The binder covers a patch of strands and neighboring loops on the anaerobic ribonucleoside-triphosphate reductase-activating protein from Fusobacteriota, a surface that mixes aromatic, polar and charged side chains.

Target sequence: MKIIKIFKETISDGFGFRYSIYFSGCTHYCEGCHNHETWKGDIGRVLDEEYMDEIAREINGNSMLDGITLSGGDPFFNPEELLKFLGEIKARTHKNIWSYTGYTFENLLTDPVMRECLDYIDVLVDGKFQKTDYHPELHFRGSSNQRIIDVKESLKNDKIITLEF

The binder is a 63-residue minibinder that meets this surface with two helices and the loop between them.

Starting sequence: RTLAEFLPELRRRAQQVAENYVEQMAMPAAQRPPAPPDYDRLFDGLQRLVRKMTRLYIEEQRQ

Computed backbone of the complex, before any changes:
Amino acid sequence: MKIIKIFKETISDGFGFRYSIYFSGCTHYCEGCHNHETWKGDIGRVLDEEYMDEIAREINGNSMLDGITLSGGDPFFNPEELLKFLGEIKARTHKNIWSYTGYTFENLLTDPVMRECLDYIDVLVDGKFQKTDYHPELHFRGSSNQRIIDVKESLKNDKIITLEF
Amino acid sequence: RTLAEFLPELRRRAQQVAENYVEQMAMPAAQRPPAPPDYDRLFDGLQRLVRKMTRLYIEEQRQ
Repeated sequence: MKIIKIFKETISDGFGFRYSIYFSGCTHYCEGCHNHETWKGDIGRVLDEEYMDEIAREINGNSMLDGITLSGGDPFFNPEELLKFLGEIKARTHKNIWSYTGYTFENLLTDPVMRECLDYIDVLVDGKFQKTDYHPELHFRGSSNQRIIDVKESLKNDKIITLEF
Repeated sequence: RTLAEFLPELRRRAQQVAENYVEQMAMPAAQRPPAPPDYDRLFDGLQRLVRKMTRLYIEEQRQ
């Protein structure tokens, strides 16, 4: 798993102030995709133990942060590696986690590893960006087909429960 | 710490947040297109920063 970029304190990709991590790799061939270079997953810095330690220290050292946002290509490009990261970062920082994905919530439920990742994610912004549904006024999403999903409530109630912003 | 020490730190953090916002808006993400800065959204973010930093400063004075 490789990380392309970290924004250590952001205001546009989740509730409050976020530590935003951009992962390498994406399997979605979205029309109008703005990040073609991340599709192969071969760019960025390898997430080793040293890098994980740096990330945890930066998060824990900033009392302004309300949570962590996972973005970039698609965090679900590497489901087993994503699951390992989620377990470690949650245990070390205790921050809520937002994740973007081009998968749908329903698709993630069909894969045992991706389903297990959802146990660590508080809010999922799901769905492929679609240029034909682009609305720049939307908060936290680029196109109206995407959903902002309360993951824990959706799993509890066996139905999609969305959040409004 | 004093108010004279807090205010320069507040200014530095506000500048960092604004610079990060502009950079992030220009950076593509697969599921979120790049966009020009929305200055009303930046202002709202800076307002939240000022409120949160001030609250933390006040809590520090009570310890």

All structures and binding outcomes here come from computation, and none is measured. Substitutions are always in the binder, and each mutant is compared with the parent sequence, the best design up to that point.

Do Glu23Trp, Pro33Phe and Arg41His together improve the fit to the target?

Prediction: No, binding worsens. Trp23 loses the salt bridge to target Lys5, and Phe33 gives up proline's packing against target Phe129 and Tyr134. His41 hydrogen-bonds to the target backbone at Ile11 instead of Glu137 and Leu138. No single substitution can be blamed.

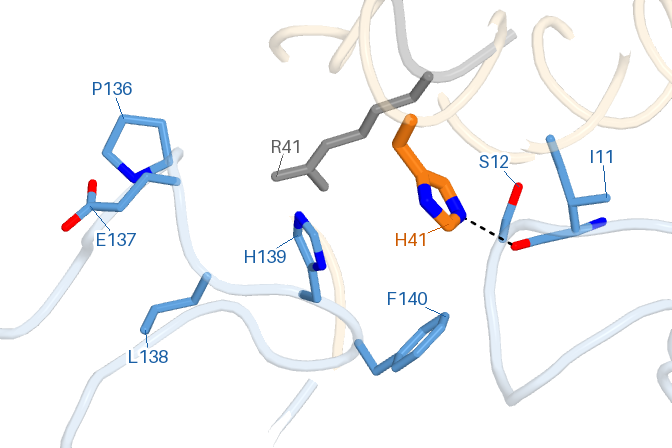
Arg41His near target Ile11, Glu137 and Leu138, with the old side chain gray, the new one orange and target residues blue. Here and below, any dashes link polar atoms that lie close in one sampled model; the text goes by what most predictions agree on, which may be fewer bonds.

Is Arg13Phe an improvement or a regression relative to the parent sequence?

Prediction: Neither; it performs on par. In the first helix, Arg13 forms a salt bridge with target Glu9 and a hydrogen bond with target Asn62. Phenylalanine simply rests against that glutamate, suggesting the polar links are replaceable.

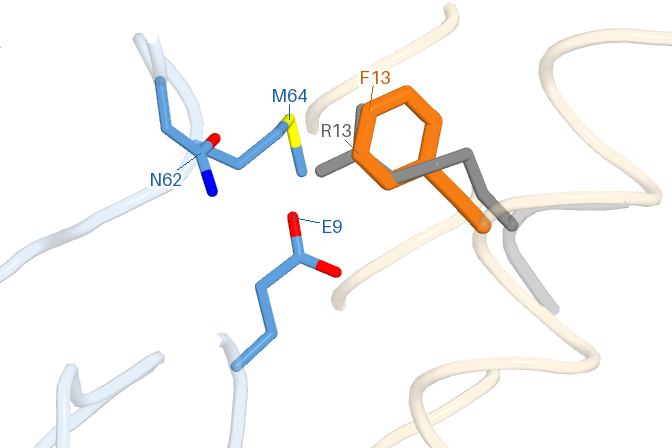
Arg13Phe beside target Glu9, Asn62 and Met64.

Is the Gln24Phe mutant a stronger binder than the parent sequence?

Prediction: No, much weaker. Gln24, in the first helix, lies against target Phe7 and Thr10 and hydrogen-bonds to target Asp13 and Tyr22. The mutant cannot be placed reliably, so its contacts are unknown. A bulky ring without the amide's bonding groups probably suits this site poorly.

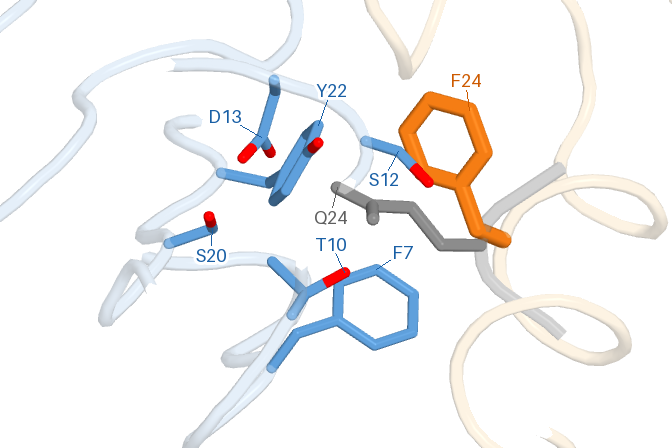
Gln24Phe among target Phe7, Thr10, Asp13 and Tyr22.

With Gln24Asn, Met27Phe and Pro34Ser, would you call the result a stronger or weaker binder?

Prediction: Neither; it is comparable. Asn24 keeps glutamine's partners and adds a hydrogen bond to target Ser12. Phe27 covers target Lys5, Phe7 and Tyr22 as methionine does, while Ser34 in the loop only grazes target His34. The substitutions are not kept.

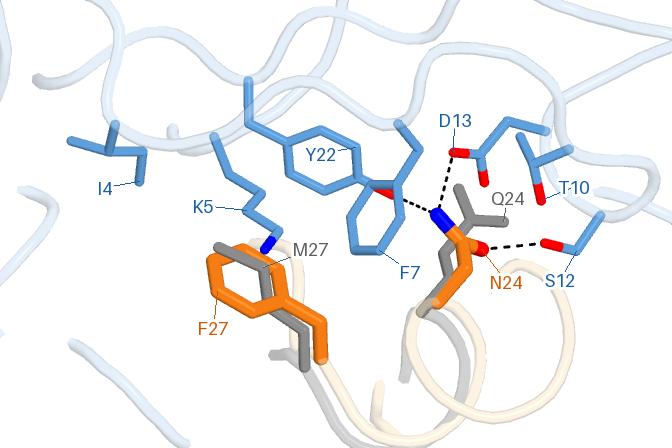
Gln24Asn and Met27Phe with target Lys5, Phe7, Asp13 and Tyr22.

Can Pro28Gly out-bind the parent sequence?

Prediction: Yes, by a wide margin, and it is carried forward. In the loop, proline's contacts with target His34 and Asn35 give way to faint ones with target Tyr22 and Trp39. However, binder Gln24 gains hydrogen bonds to target Thr10 and Ser12, and binder Asn20 meets target Phe7. Glycine's flexibility may let the first helix settle better.

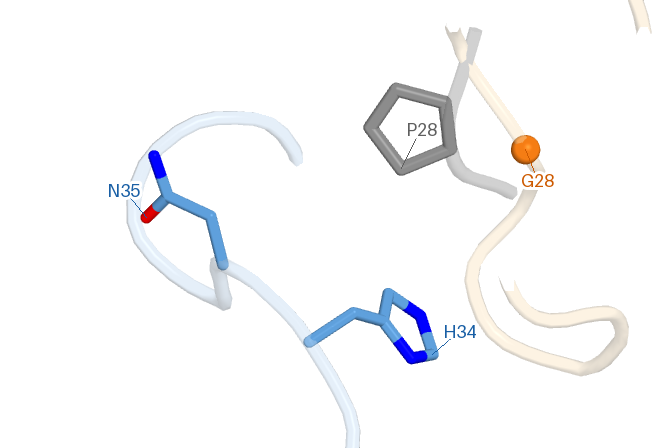
Pro28Gly beside target His34 and Asn35.

Does Arg32Glu improve complementarity at the interface?

Prediction: No, binding is essentially unchanged. This loop arginine hydrogen-bonds to target Tyr100 and the backbone of target Ser12. Glutamate loses those bonds but still leans on the tyrosine, so a positive charge seems unnecessary here.

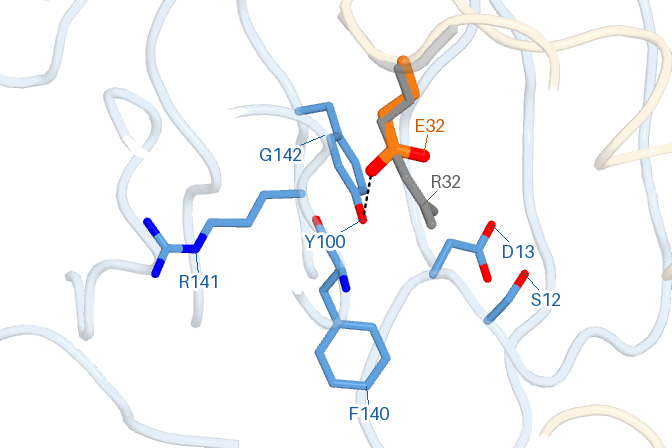
Arg32Glu near target Ser12, Tyr100 and Phe140.

In terms of binding, is Glu23Ala a step forward or back?

Prediction: Neither; it is level with the parent sequence. Alanine removes the first helix's salt bridge to target Lys5 and most of this position's contact with target Phe7. Those interactions apparently contribute little.

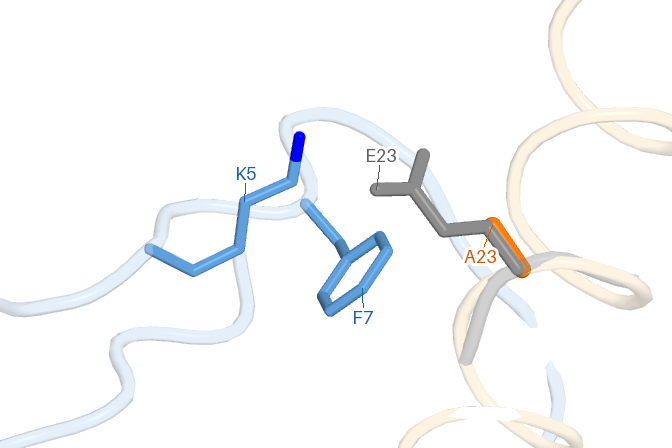
Glu23Ala beside target Lys5 and Phe7.

Is the mutant combining Asn20Asp, Met27Leu and Ala30Gly a stronger binder?

Prediction: Yes, stronger, and all three substitutions enter the parent sequence. Leu27 leaves target Lys5 but stays against target Phe7, Tyr22 and Trp39, and its backbone gains a hydrogen bond to target Asn35. Asp20 loses a bond to the target backbone at Glu9, while Gly30 keeps its backbone bond to target Gly72. Leucine may suit the aromatic patch, but the credit belongs to the set.

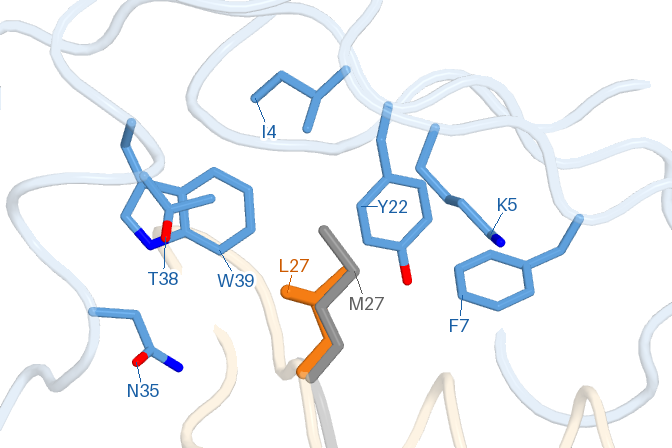
Met27Leu among target Phe7, Tyr22, Asn35 and Trp39.

If Gln24Asn is now made alone, is the result a stronger or weaker binder?

Prediction: Far weaker. The shorter amide still bonds to target Ser12, Asp13 and Tyr22 but no longer reaches target Thr10, and binder Arg32 shifts away from target Tyr100. The earlier mutant containing Asn24 retains its packing against that threonine, so tolerance for asparagine may depend on the surrounding binder residues.

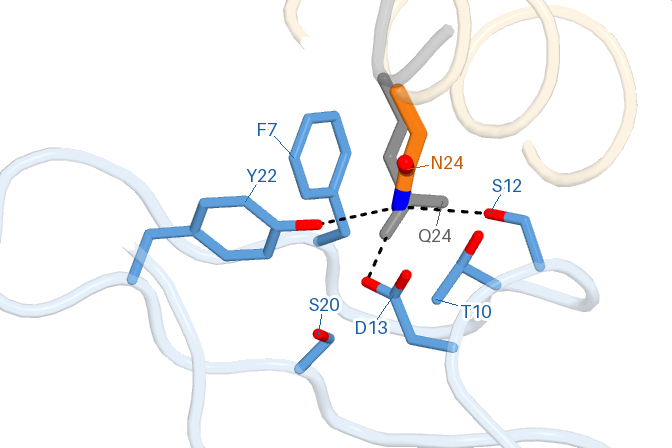
Gln24Asn with target Thr10, Ser12, Asp13 and Tyr22.

Can Arg48Gly bind more tightly than the parent sequence?

Prediction: No, it falls short. Arg48, in the second helix, rests on target Phe17, which glycine hardly reaches. Lost packing may matter, as may glycine's tendency to destabilize a helix.

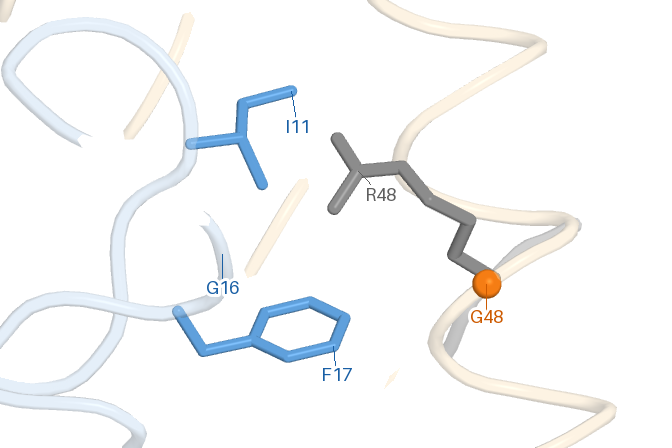
Arg48Gly near target Ile11, Gly16 and Phe17.

Does Leu42Tyr give a better match to the target surface?

Prediction: No, binding worsens sharply. Leu42, in the second helix, only brushes target Ile11, and tyrosine finds no lasting partner. Binder Gln24 also loses its bond to target Ser12. These small changes do not explain so large a drop; perhaps the ring disturbs the binder's own packing.

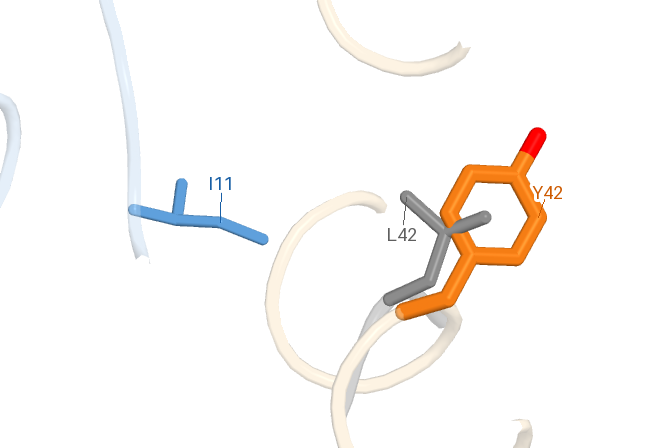
Leu42Tyr beside target Ile11.

Is Leu49Tyr an improvement or a regression in binding?

Prediction: An improvement, and it joins the parent sequence. Tyrosine preserves this second-helix position's packing against target Phe17 and Met64 while also touching and hydrogen-bonding to target Glu9. A ring tipped with a hydroxyl plausibly suits a hydrophobic patch with an acidic edge. The gain comes despite losses elsewhere, including the bond from binder Gln24 to target Thr10.

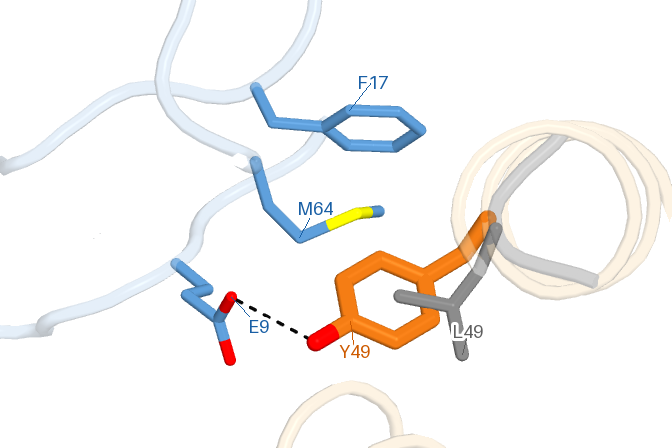
Leu49Tyr among target Glu9, Phe17 and Met64.

Is Ala29Thr a stronger binder than the parent sequence?

Prediction: No, equivalent. Threonine firms up a glancing loop contact with target Tyr22, while binder Gln31 moves its hydrogen bond along the target backbone from Phe129 to Gly73. Gains and losses may cancel.

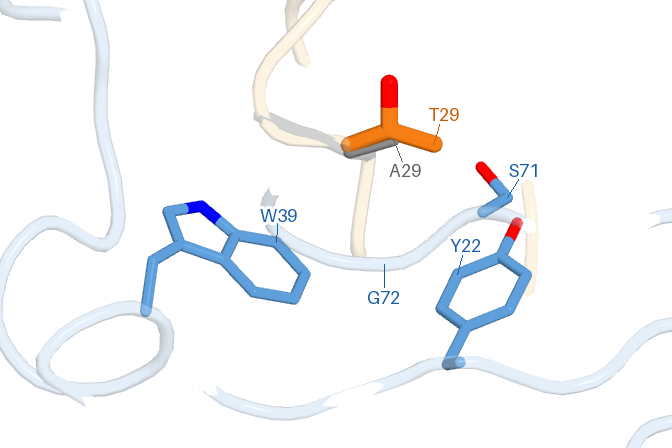
Ala29Thr near target Tyr22, Trp39, Ser71 and Gly72.

Would Arg41Glu make the binder stronger or weaker?

Prediction: Neither; it is much as before. From the second helix, Arg41 bonds to the target backbone at Glu137 and Leu138 and lies against target His139. Glutamate abandons these and only skims target Ile11 and Ser12, so the arginine's contacts appear dispensable.

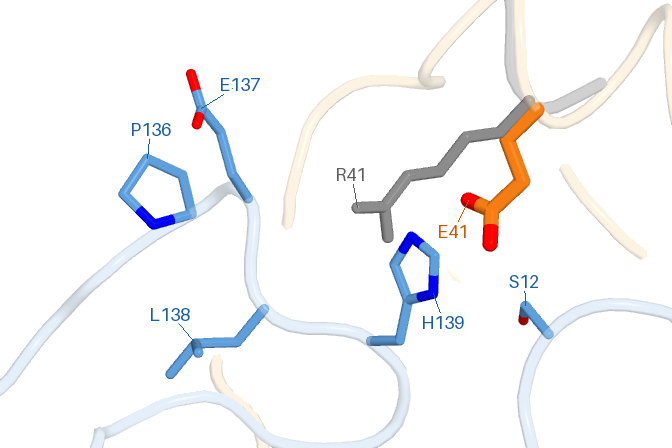
Arg41Glu with target Glu137, Leu138 and His139.

Can a mutant carrying Arg32Ile, Arg41Asn and Gly45Asp out-bind the parent sequence?

Prediction: No, it binds less well. Ile32 stays against target Tyr100 but loses arginine's side-chain hydrogen bonds, and Asn41 has no stable target contact. Asp45, in the second helix, presses on target Ile11. Since positions 32 and 41 each tolerate glutamate, placing a charge against that hydrophobic residue is a plausible cause, though it is not tested alone.

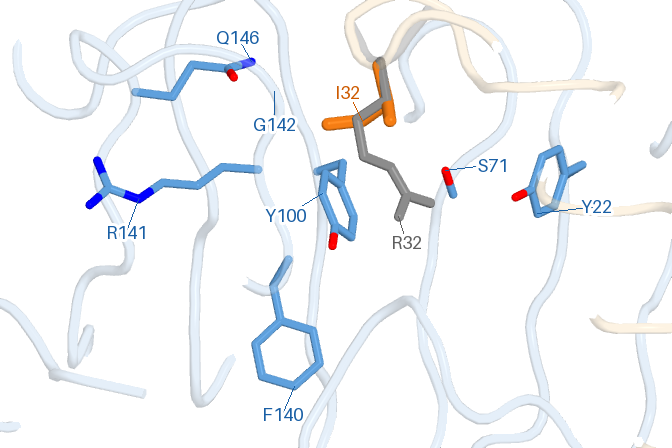
Arg32Ile near target Tyr22, Tyr100 and Arg141.

Do Tyr21Gln, Glu23Gly and Arg48Lys improve complementarity with the target?

Prediction: No, binding is far worse. Gln21 replaces aromatic packing against target Ile11 and Ser12 with a more polar, hydrogen-bonded contact. Gly23 loses the salt bridge to target Lys5, and Lys48, like the parent's arginine, scarcely meets target Phe17. Alanine is tolerated at position 23, so the missing ring or a glycine-loosened first helix seems a likelier cause than the lost bridge.

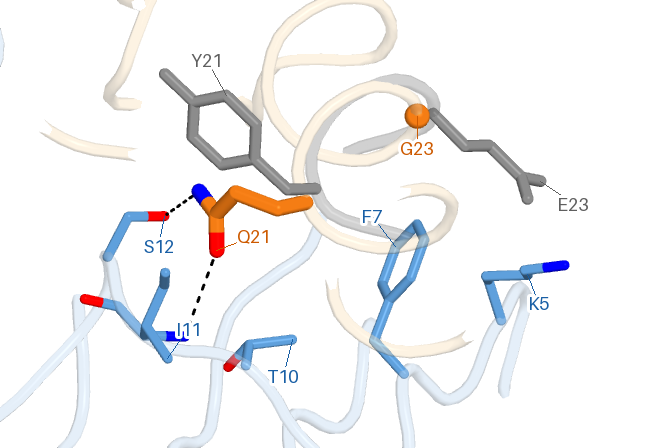
Tyr21Gln and Glu23Gly with target Lys5, Phe7, Ile11 and Ser12.

Taken together, are Arg13Tyr, Leu27Trp and Pro34Leu an improvement or a regression?

Prediction: A large regression. Tyr13 loses the polar links to target Glu9 and Asn62, Trp27 shifts from target Trp39 toward target Ile4 and Lys5, and Leu34 lets go of target His34. Earlier mutants absorb similar losses at positions 13 and 34, so tryptophan's bulk may be at fault, but the effects cannot be separated.

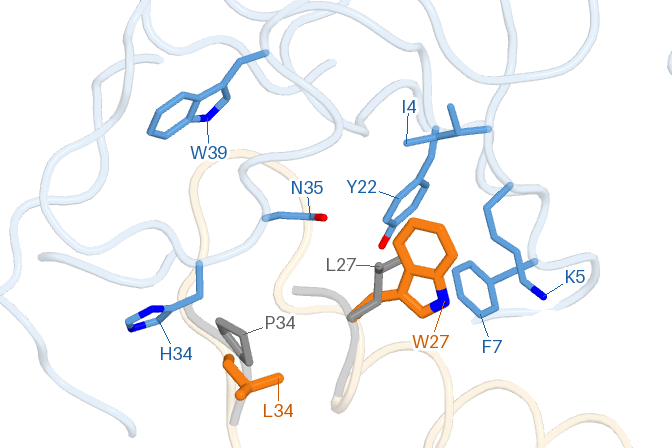
Leu27Trp and Pro34Leu near target Phe7, Tyr22, His34 and Trp39.

Does the Gln31Asn mutant bind more strongly than the parent sequence?

Prediction: No, about equally. The shorter loop residue bonds to the target backbone at Thr101 and Gly127 instead of Phe129, while its own backbone still bonds to target Gln146. Either amide seems able to find partners here.

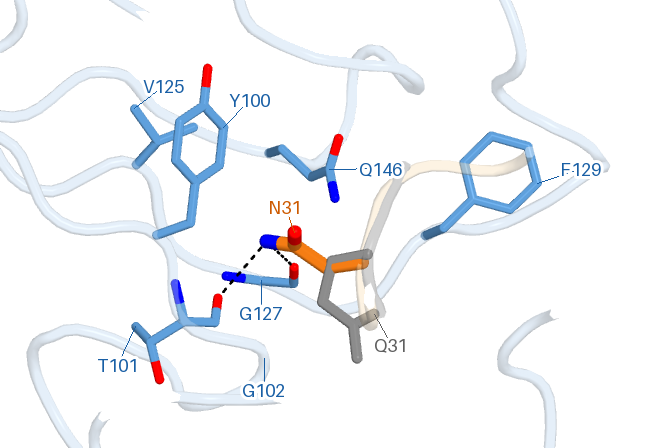
Gln31Asn among target Thr101, Gly127, Phe129 and Gln146.

With Ala26Ser, would you expect a stronger or weaker binder?

Prediction: Neither; the two are comparable. Ala26, in the first helix, lies at the fringe of target Asn35, and serine makes no persistent contact. There seems little to gain or lose.

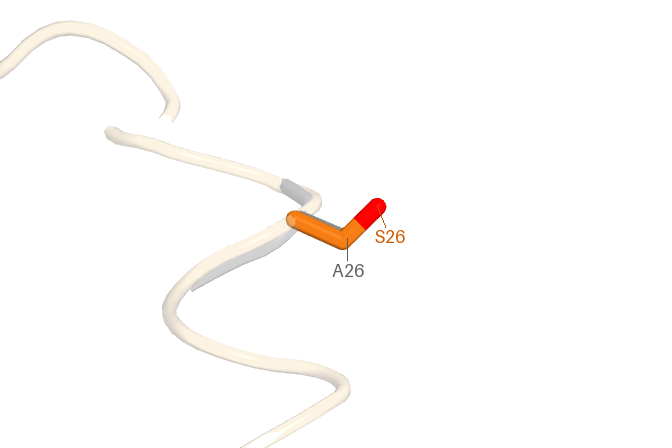
Ala26Ser, with no target residue close enough to be drawn.

The best design overall carries Asn20Asp, Met27Leu, Pro28Gly, Ala30Gly and Leu49Tyr. It is predicted to bind far better than the starting sequence, with a confidently modelled interface.

Final sequence: RTLAEFLPELRRRAQQVAEDYVEQMALGAGQRPPAPPDYDRLFDGLQRYVRKMTRLYIEEQRQ

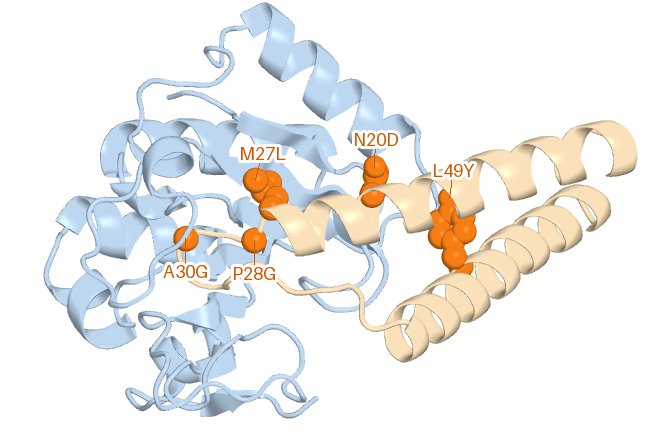
The final complex, with the target pale blue, the binder pale orange and side chains that differ from the start as orange spheres.

Against this target, the predictions favor a first helix built around Gln24, whose amide reaches target Asp13 and Tyr22 while its side chain lies against target Phe7 and Thr10. Beside it, the best design places Tyr21 on target Ile11 and Ser12, and Leu27 on the target's aromatic patch of Phe7, Tyr22 and Trp39. In the loop, the predictions favor glycine over proline at position 28, with backbone bonds from positions 30 and 31 to target Gly72 and Gln146. In the second helix, they favor Tyr49, which spans target Phe17, Met64 and Glu9.

Binder positions 13, 23, 26, 29, 31, 32 and 41 each accept a single substitution with little predicted effect, even where a salt bridge disappears. The predictions argue against phenylalanine at 24, asparagine there in the Leu27 background, tyrosine at 42 and glycine at 48. Phe33, Asp45, Gln21, Gly23 and Trp27 in the binder also merit caution, although each is seen only alongside other substitutions.